The starting design is a 124-residue nanobody that sits with all three CDR loops against a largely helical surface of its target, an HTH La-type RNA-binding domain-containing protein from Emiliania huxleyi.

Target sequence: MAEAASDSSLAPPAELVSQLGFYFSDSNLRRDRFLIRLTGADGTGAVPIETLATFNRVAAHTQDVGVIVAALRQAPGLVVSDDEQSVRRVSPLP

Starting design: QVQLQESGGGLVQAGGSLRLSCAASGRTSNIVIWGWFRQAPGKEREFVATVVVSVDITVYADFVKGRFTLSRDNAKNMVYLQMNSLKPEDTAVYYCGAVTRVLRGGRRSVEPYWGQGTQVTVSS

Structure prediction before any mutation:
Amino acid sequence: MAEAASDSSLAPPAELVSQLGFYFSDSNLRRDRFLIRLTGADGTGAVPIETLATFNRVAAHTQDVGVIVAALRQAPGLVVSDDEQSVRRVSPLP
Amino acid sequence: QVQLQESGGGLVQAGGSLRLSCAASGRTSNIVIWGWFRQAPGKEREFVATVVVSVDITVYADFVKGRFTLSRDNAKNMVYLQMNSLKPEDTAVYYCGAVTRVLRGGRRSVEPYWGQGTQVTVSS
Repeated sequence: MAEAASDSSLAPPAELVSQLGFYFSDSNLRRDRFLIRLTGADGTGAVPIETLATFNRVAAHTQDVGVIVAALRQAPGLVVSDDEQSVRRVSPLP
Repeated sequence: QVQLQESGGGLVQAGGSLRLSCAASGRTSNIVIWGWFRQAPGKEREFVATVVVSVDITVYADFVKGRFTLSRDNAKNMVYLQMNSLKPEDTAVYYCGAVTRVLRGGRRSVEPYWGQGTQVTVSS
């Protein structure tokens, strides 16, 4: 559930955090031809966050790139770049 | 903020080739993803080939299997789709599509833009 009243964008939806984590998971990433092209075969290449914003299941939650950044920061095993333009896995695919 | 216009569709025999063109105008520097999508009757629009502009990486749908090539002419703001070895299942309306960065209420967002579509019909 989003944070109360002060602004729903303060806490990203839990389902969005889970969806973003799933995209980069060991099992999904190796089978995702679009995303693996961006990350490279070992899964560690940086993916532009604006590209993630174009995914249907992400857009169903929000079109606000700031909310997507917040959700990526909560997903385990991912690092958002200092300029908030890209995200990558900490660890290579096994 | 972006206008897209396709050309080059038509009727072709199986095994044949077509080249689609898309001209972009307006705020083209804001394009994040640019390329080709298609929609067959009774099906959802699906991605065919796109370039992720910030990293200059072209991504193709699995069904393309090397038959289609996306290219760009940045000076003319054009993107092309060379379609070879066409199959009847490639029959669809092909859309040039772009997603641009935008600000909504001062916040970063994205917005899709579509051309009018061009019919590609591949006869057996």

On one side, CDR2 residues V52, I57 and V59 and framework residue F47 cover a patch formed by target F34, R37 and L38. In the middle, V32 and I33 of CDR1 join V99, R101 and V110 of CDR3 along the target helix bearing E50, T51, A53 and T54. On the other side, CDR3 reaches target Q63, D64, V65 and E84. All structures and effects described here are computed predictions about this interface, not measurements. Each mutant is made from, and compared with, the best design so far, called the parent sequence.

The first mutant, R108Q, replaces a CDR3 arginine that lies against target V65, pairs with its backbone, and hydrogen-bonds to the backbone of target E84. The predicted effect is strongly unfavorable for binding. No reliable bound arrangement emerges, so there are no new contacts to read, though glutamine plausibly lacks the reach and charge this site favors.

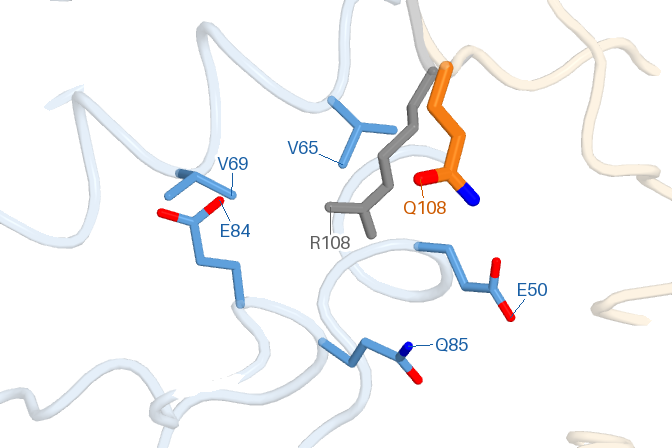
R108Q is shown near target E50, V65, E84 and Q85, with the old side chain gray, the new one orange and target residues blue. Only one of the repeated predictions is pictured each time, with dashes for its possible hydrogen bonds; the description keeps to bonds found in a majority of the models.

S54L/V99L changes a CDR2 serine that grazes target P48 and a CDR3 valine that rests on target T54. The pair is predicted to make binding much weaker. The nanobody can no longer be placed with confidence. Crowding by a larger side chain is possible, but neither leucine can be singled out.

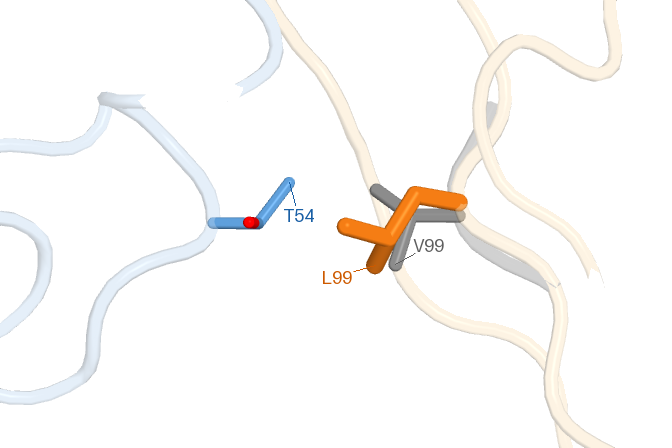
V99L is overlaid on the parent structure beside target T54.

In I57L/V110N, the outgoing isoleucine touches target R37 and L38, and the valine touches target A53. Introduced into the parent sequence, these swaps produce a large loss in predicted binding. The docking becomes uncertain. A polar amide at a nonpolar contact may be costly, as may the altered branching at position 57.

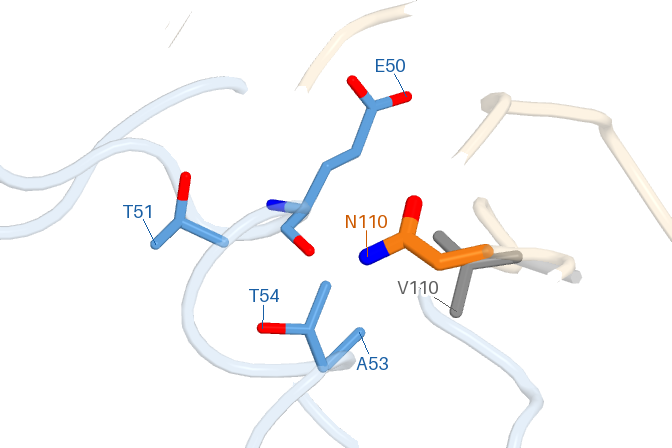
V110N is overlaid on the parent structure near target E50, T51, A53 and T54.

S109L replaces a CDR3 serine that hydrogen-bonds to the backbone of target Q63. The computed binding outlook is positive, and this mutant becomes the parent sequence. L109 lies against target D64, binder V110 gains a backbone hydrogen bond with target Q63, and binder V52 meets target T51. Binder R104 gives up its bond to target Q63, and binder R107 its close packing against target D64. The loop seems to profit from trading these for leucine packing and better backbone pairing.

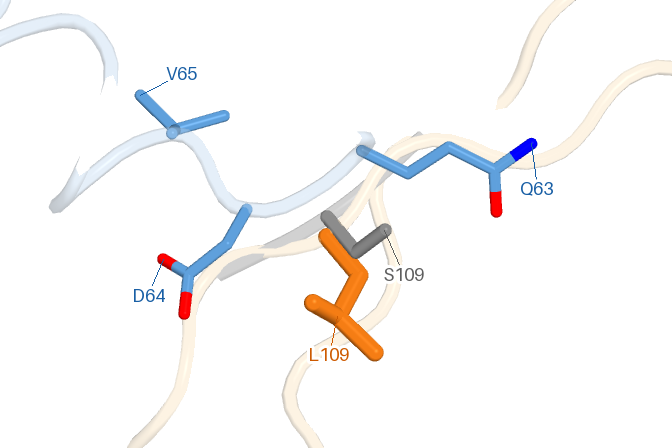
S109L is shown with target Q63, D64 and V65.

R108K/L109Y alters that leucine on target D64 and the neighboring arginine, which in the current parent also forms a salt bridge with target E50 and a hydrogen bond with target Q85. This mutant is predicted to bind more weakly than the parent sequence. Y109 touches target Q63 and D64. K108 keeps the links to target E50 and V65 but loses those to E84 and Q85. A single amino group probably cannot serve as many partners as arginine's broad guanidinium, although the tyrosine may share responsibility.

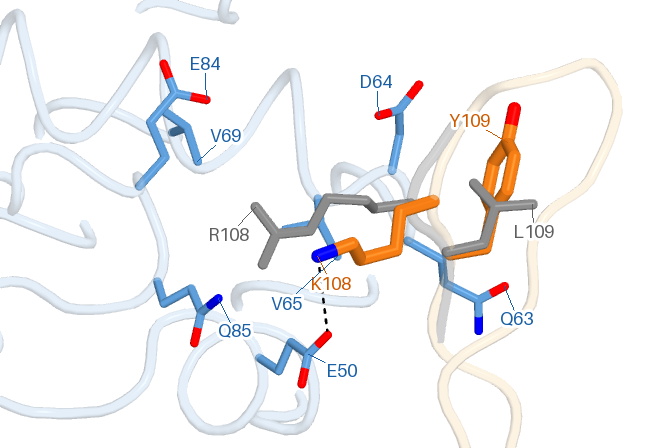
R108K/L109Y is shown with target E50, Q63, D64, V65, E84 and Q85.

I57Y/R108Y puts tyrosine in place of both the isoleucine on target R37 and L38 and the arginine spanning target E50, V65, E84 and Q85. The modelled effect on binding is highly unfavorable. Without a trustworthy structure, the cost of fitting the rings cannot be separated from that of losing the arginine.

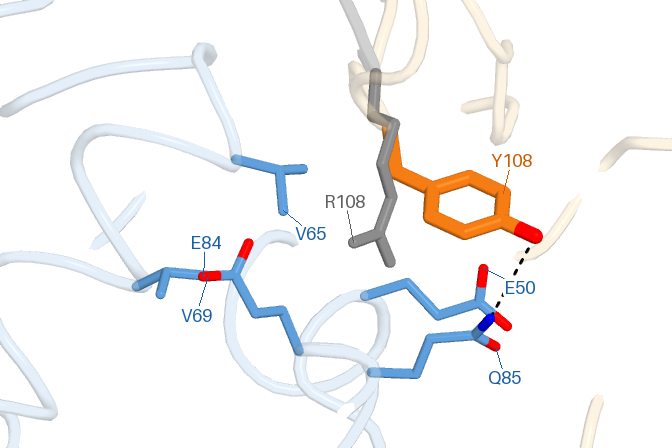
R108Y, from I57Y/R108Y, is shown near target E50, V65, E84 and Q85.

V59I/R108Y pairs the same arginine swap with a change to the valine on target F34 and R37. Together they make predicted binding weaker. I59 extends to target L38, while Y108 holds target V65 and offers target E50 a hydrogen bond in place of the salt bridge. The bonds to target E84 and Q85 vanish, and binder V52 and R101 lose some packing. These losses probably outweigh the added nonpolar contact.

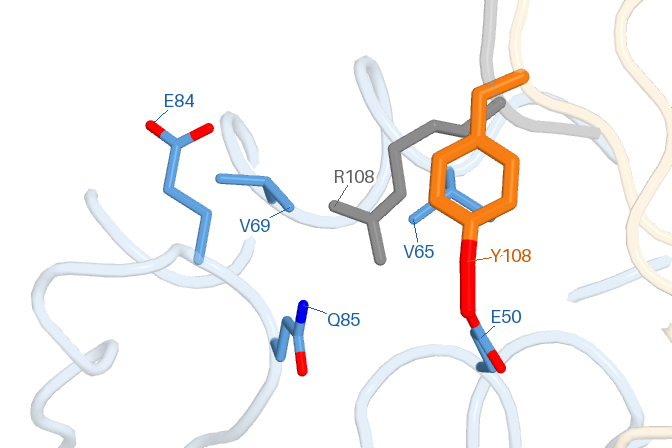
R108Y, from V59I/R108Y, is shown near target E50, V65, E84 and Q85.

V32L lengthens a CDR1 side chain that leans on target E50. In the parent sequence, this swap produces a loss in computed binding. Leucine keeps that contact and binder V55 gains one with target L38, but binder F47 leaves target F34, and binder V52 leaves target L38 and T51. The extra bulk appears to disturb the fit well beyond its own position.

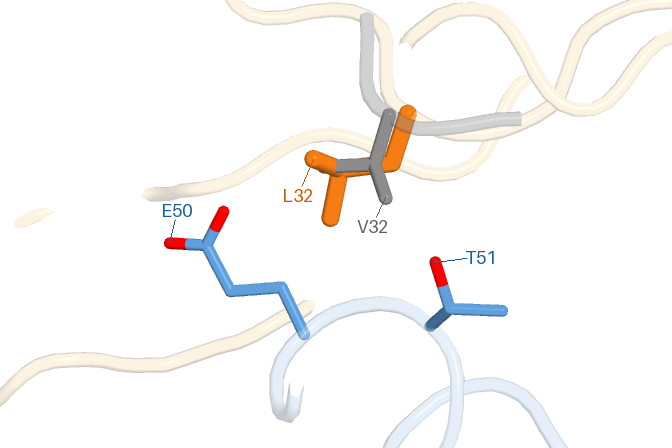
V32L is shown beside target E50 and T51.

I33M/S54G changes a CDR1 isoleucine resting on target T54 and the serine at the edge of target P48. The predicted outlook for binding is positive, and both swaps are carried forward. M33 spans target F34, T51 and T54, whereas G54 makes no lasting contact. Binder T50 meets target F34 as binder V52 leaves it, and binder V110 reaches target E50. Flexible methionine may fill the space between the target helices better, though glycine could also help by relaxing CDR2.

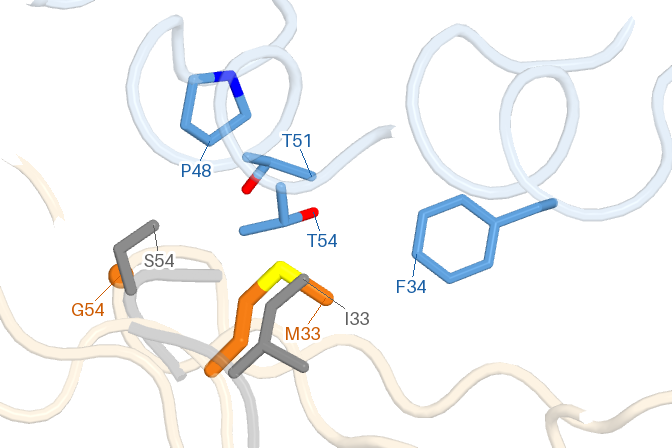
I33M/S54G is shown with target F34, P48, T51 and T54.

I57W/R101K replaces the isoleucine on target R37 and L38 and a CDR3 arginine salt-bridged to target E50. This binder is expected to bind far more weakly than the parent sequence. W57 keeps the same neighbors, but K101 touches target E50 without forming the bridge, and binder M33, T50 and R108 each lose contact in places. Positive charge alone may be insufficient at 101, or the large indole may shift the interface.

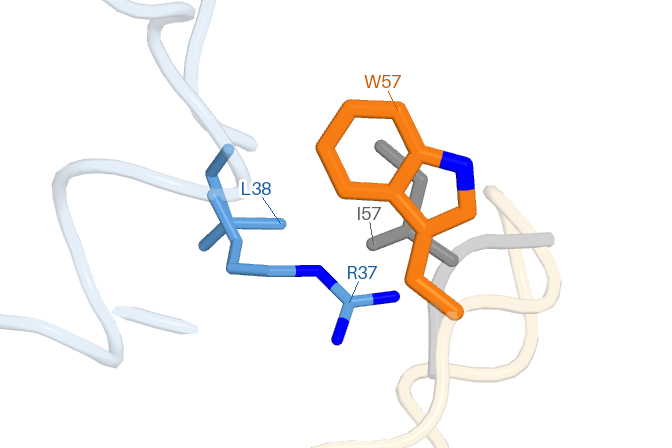
I57W is shown against target R37 and L38.

T58E/R108E introduces glutamate at a threonine whose backbone bonds to target R37, and at the arginine that engages target E50, V65, E84 and Q85. The computed effect is very unfavorable for binding. No dependable complex is obtained. Repulsion between binder E108 and target E50 is a reasonable suspicion, but the contribution of T58E is unknown.

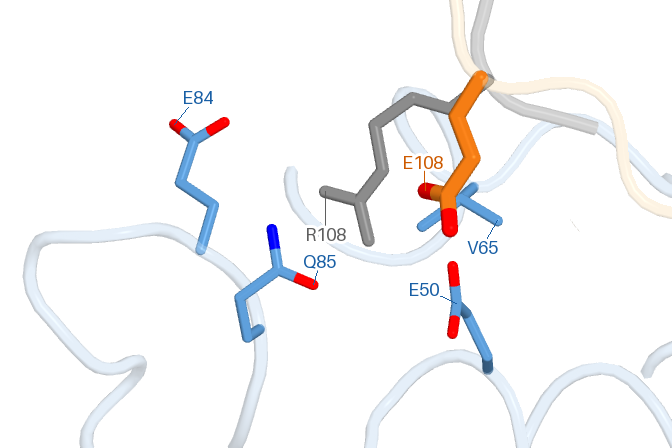
R108E is overlaid on the parent structure near target E50, V65, E84 and Q85.

V55N exchanges a CDR2 valine that sits against target P48. This single swap makes modelled binding much weaker. The nanobody's placement is left unresolved. Proline's ring presents a nonpolar face, which probably gives an amide little in return for the water it must shed.

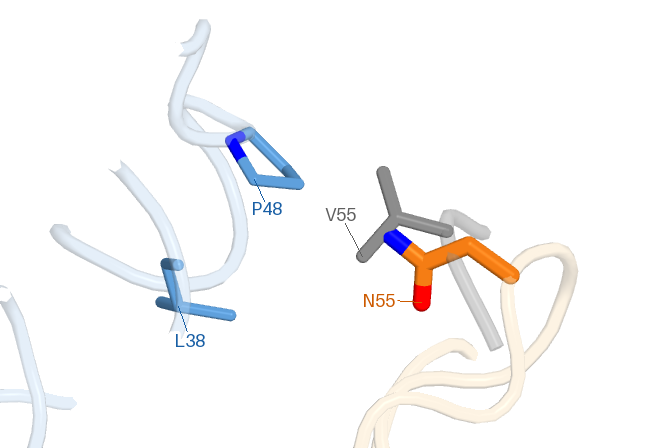
V55N is shown near target L38 and P48.

G54A/V110I enlarges both the glycine, which has no steady partner, and the valine that touches target E50 and A53 and pairs with the backbone of target Q63. The swaps produce essentially no net change in predicted binding, and the parent sequence is kept. Binder A54 and V52 now meet target P48, and I110 adds target T54. The added contacts do not explain the flat result.

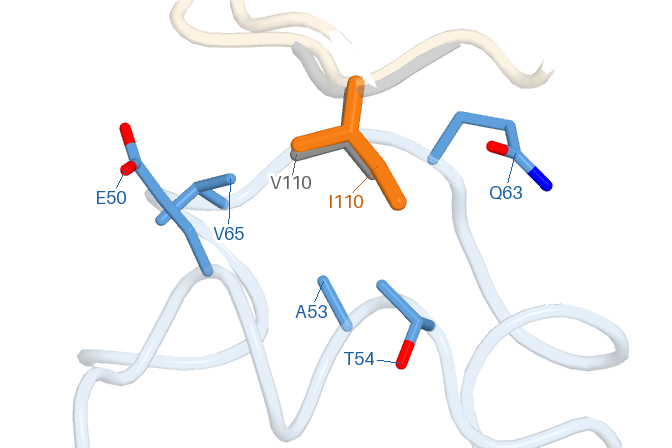
V110I is shown with target E50, A53, T54, Q63 and V65.

G54A/V55I combines the same glycine swap with a change to the valine on target P48. The modelled binding outlook is positive, and this mutant becomes the parent sequence. I55 bridges target L38 and P48, and A54 only brushes that proline. Binder V52 also reaches it, while binder M33 lets go of target F34. Since G54A brought no gain alongside V110I, fuller nonpolar coverage by I55 is the likelier cause, though it is not tested alone.

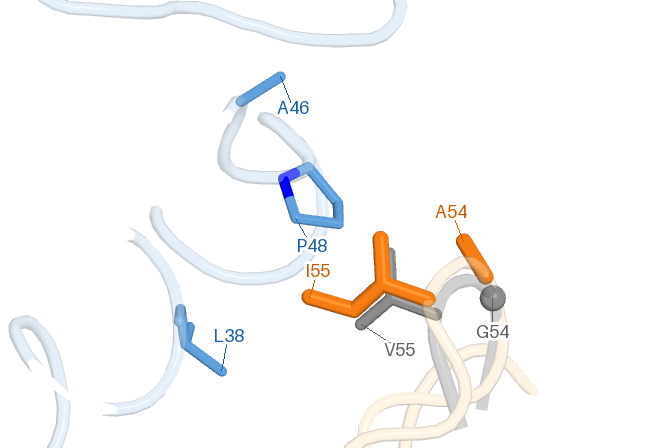
G54A/V55I is shown with target L38, A46 and P48.

V52N/A54N replaces the valine nestled among target L38, P48 and T51, together with the alanine skirting target P48. The mutant is predicted to bind far more weakly than the parent sequence. Its position on the target is too uncertain to interpret, but polar amides seem poorly matched to this mostly nonpolar patch.

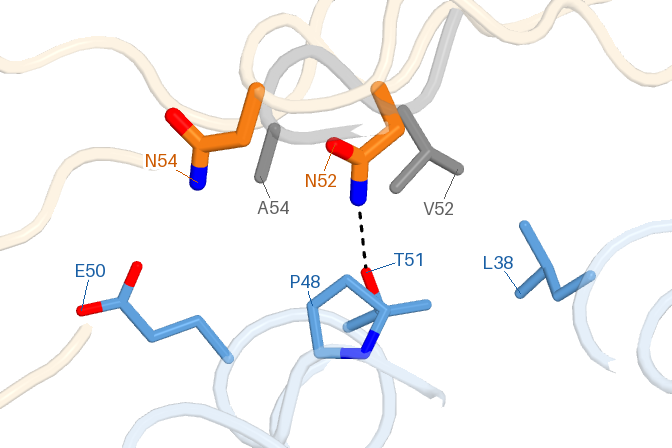
V52N/A54N is shown near target L38, P48, E50 and T51.

V32A/V52S shortens two valines, the first on target E50 and the second on target L38, P48 and T51. The expected effect on binding is strongly unfavorable. A32 still touches target E50, while S52 trades the valine's packing for a hydrogen bond to target T51. Binder T50 also loses target F34, and binder R108 loses target Q85. The new bond probably cannot repay the lost nonpolar surface, to which either swap may contribute.

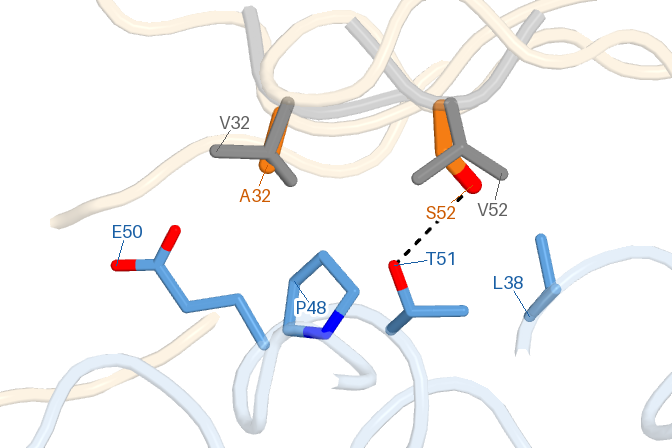
V32A/V52S is shown with target L38, P48, E50 and T51.

V32P/R108K changes the valine on target E50 and the arginine linking target E50, V65, E84 and Q85. The combination makes predicted binding much weaker. P32 retains its contact, but lysine again misses target E84 and Q85, and binder V52 slips off target T51. Proline's constraint on the CDR1 backbone may compound the loss of hydrogen bonds.

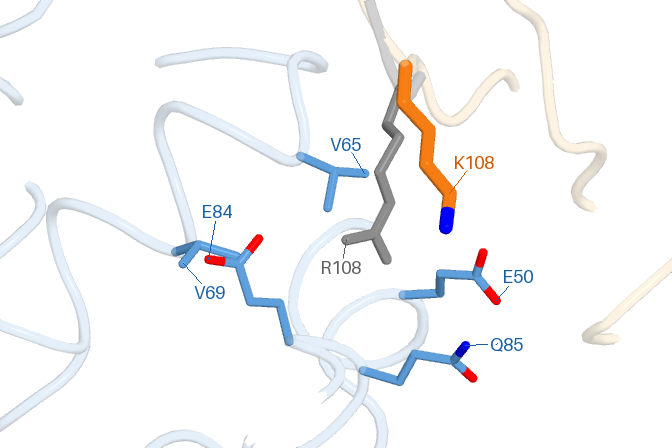
R108K is shown near target E50, V65, E84 and Q85.

V52H/R101H substitutes histidine for the valine among target L38, P48 and T51 and for the arginine at 101 that pairs with target E50. Introduced into the parent sequence, the swaps produce a large loss in modelled binding. H52 moves to target F34 and T54, binder F47 and T50 lose target F34, and H101 scarcely reaches target E50. The ring may fit the valine's site poorly, while a shorter, mostly neutral histidine is unlikely to sustain a salt bridge.

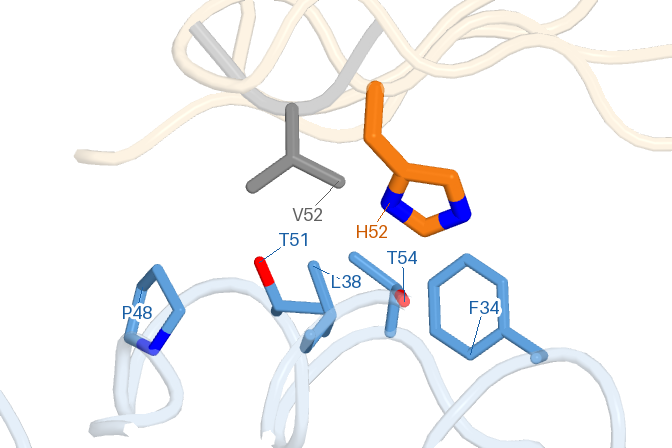
V52H is shown with target F34, L38, P48, T51 and T54.

V99Y/L109Q changes the valine on target T54 and the leucine on target D64. The predicted binding outlook is about neutral, and the parent sequence stays. Y99 remains on target T54, Q109 touches target Q63 and D64, and binder R107 regains its packing against target D64. Binder M33, T50 and V52 each shed some contact, so gains and losses may cancel.

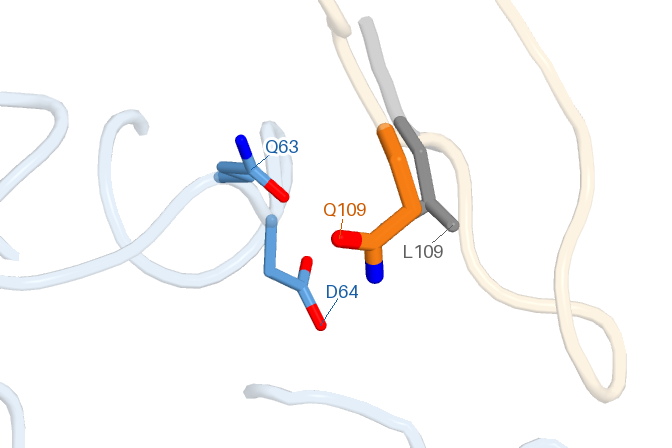
L109Q is shown beside target Q63 and D64.

The best design overall is I33M/S54A/V55I/S109L, with position 54 having passed through glycine. Its interface is modelled with confidence, and it is predicted to bind far better than the starting design.

Final design: QVQLQESGGGLVQAGGSLRLSCAASGRTSNIVMWGWFRQAPGKEREFVATVVVAIDITVYADFVKGRFTLSRDNAKNMVYLQMNSLKPEDTAVYYCGAVTRVLRGGRRLVEPYWGQGTQVTVSS

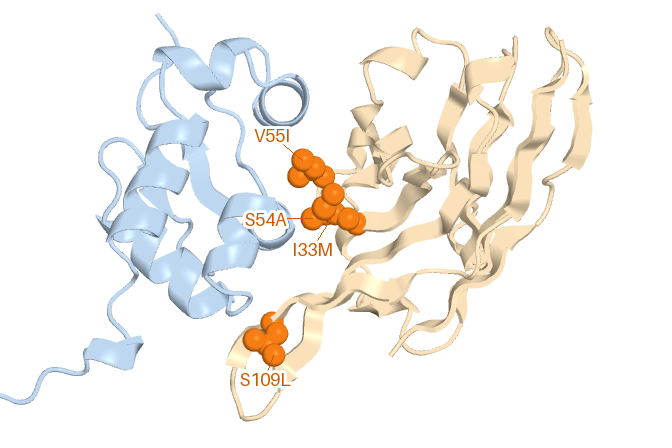
The whole final complex is shown with the target pale blue, the binder pale orange and the side chains that differ from the start as orange spheres.

The predictions favor a binder that covers target F34, L38, P48 and T51 with closely fitted nonpolar side chains. That means valine at binder position 52, isoleucine at 55 and 57, and support from binder F47 and V59. The favored design also has methionine at 33, against target T51 and T54, a small residue at 54, and valine at 32, where even leucine is a setback.

In CDR3, the predictions favor arginine at both 101 and 108 to pair with target E50, with the latter also reaching target E84 and Q85. Backbone pairing with target V65 appears to position this loop, and leucine serves better than serine at 109, beside target D64. Binder positions 99, 109 and 110 show some latitude, accepting tyrosine, glutamine and isoleucine respectively in the combinations tried.

The changes to avoid, on these predictions, are polar residues at binder positions 52 and 55, large rings at 57, and replacement of either arginine, even by lysine. Of these, only asparagine at 55 is tested alone, so the others remain inferences from paired swaps.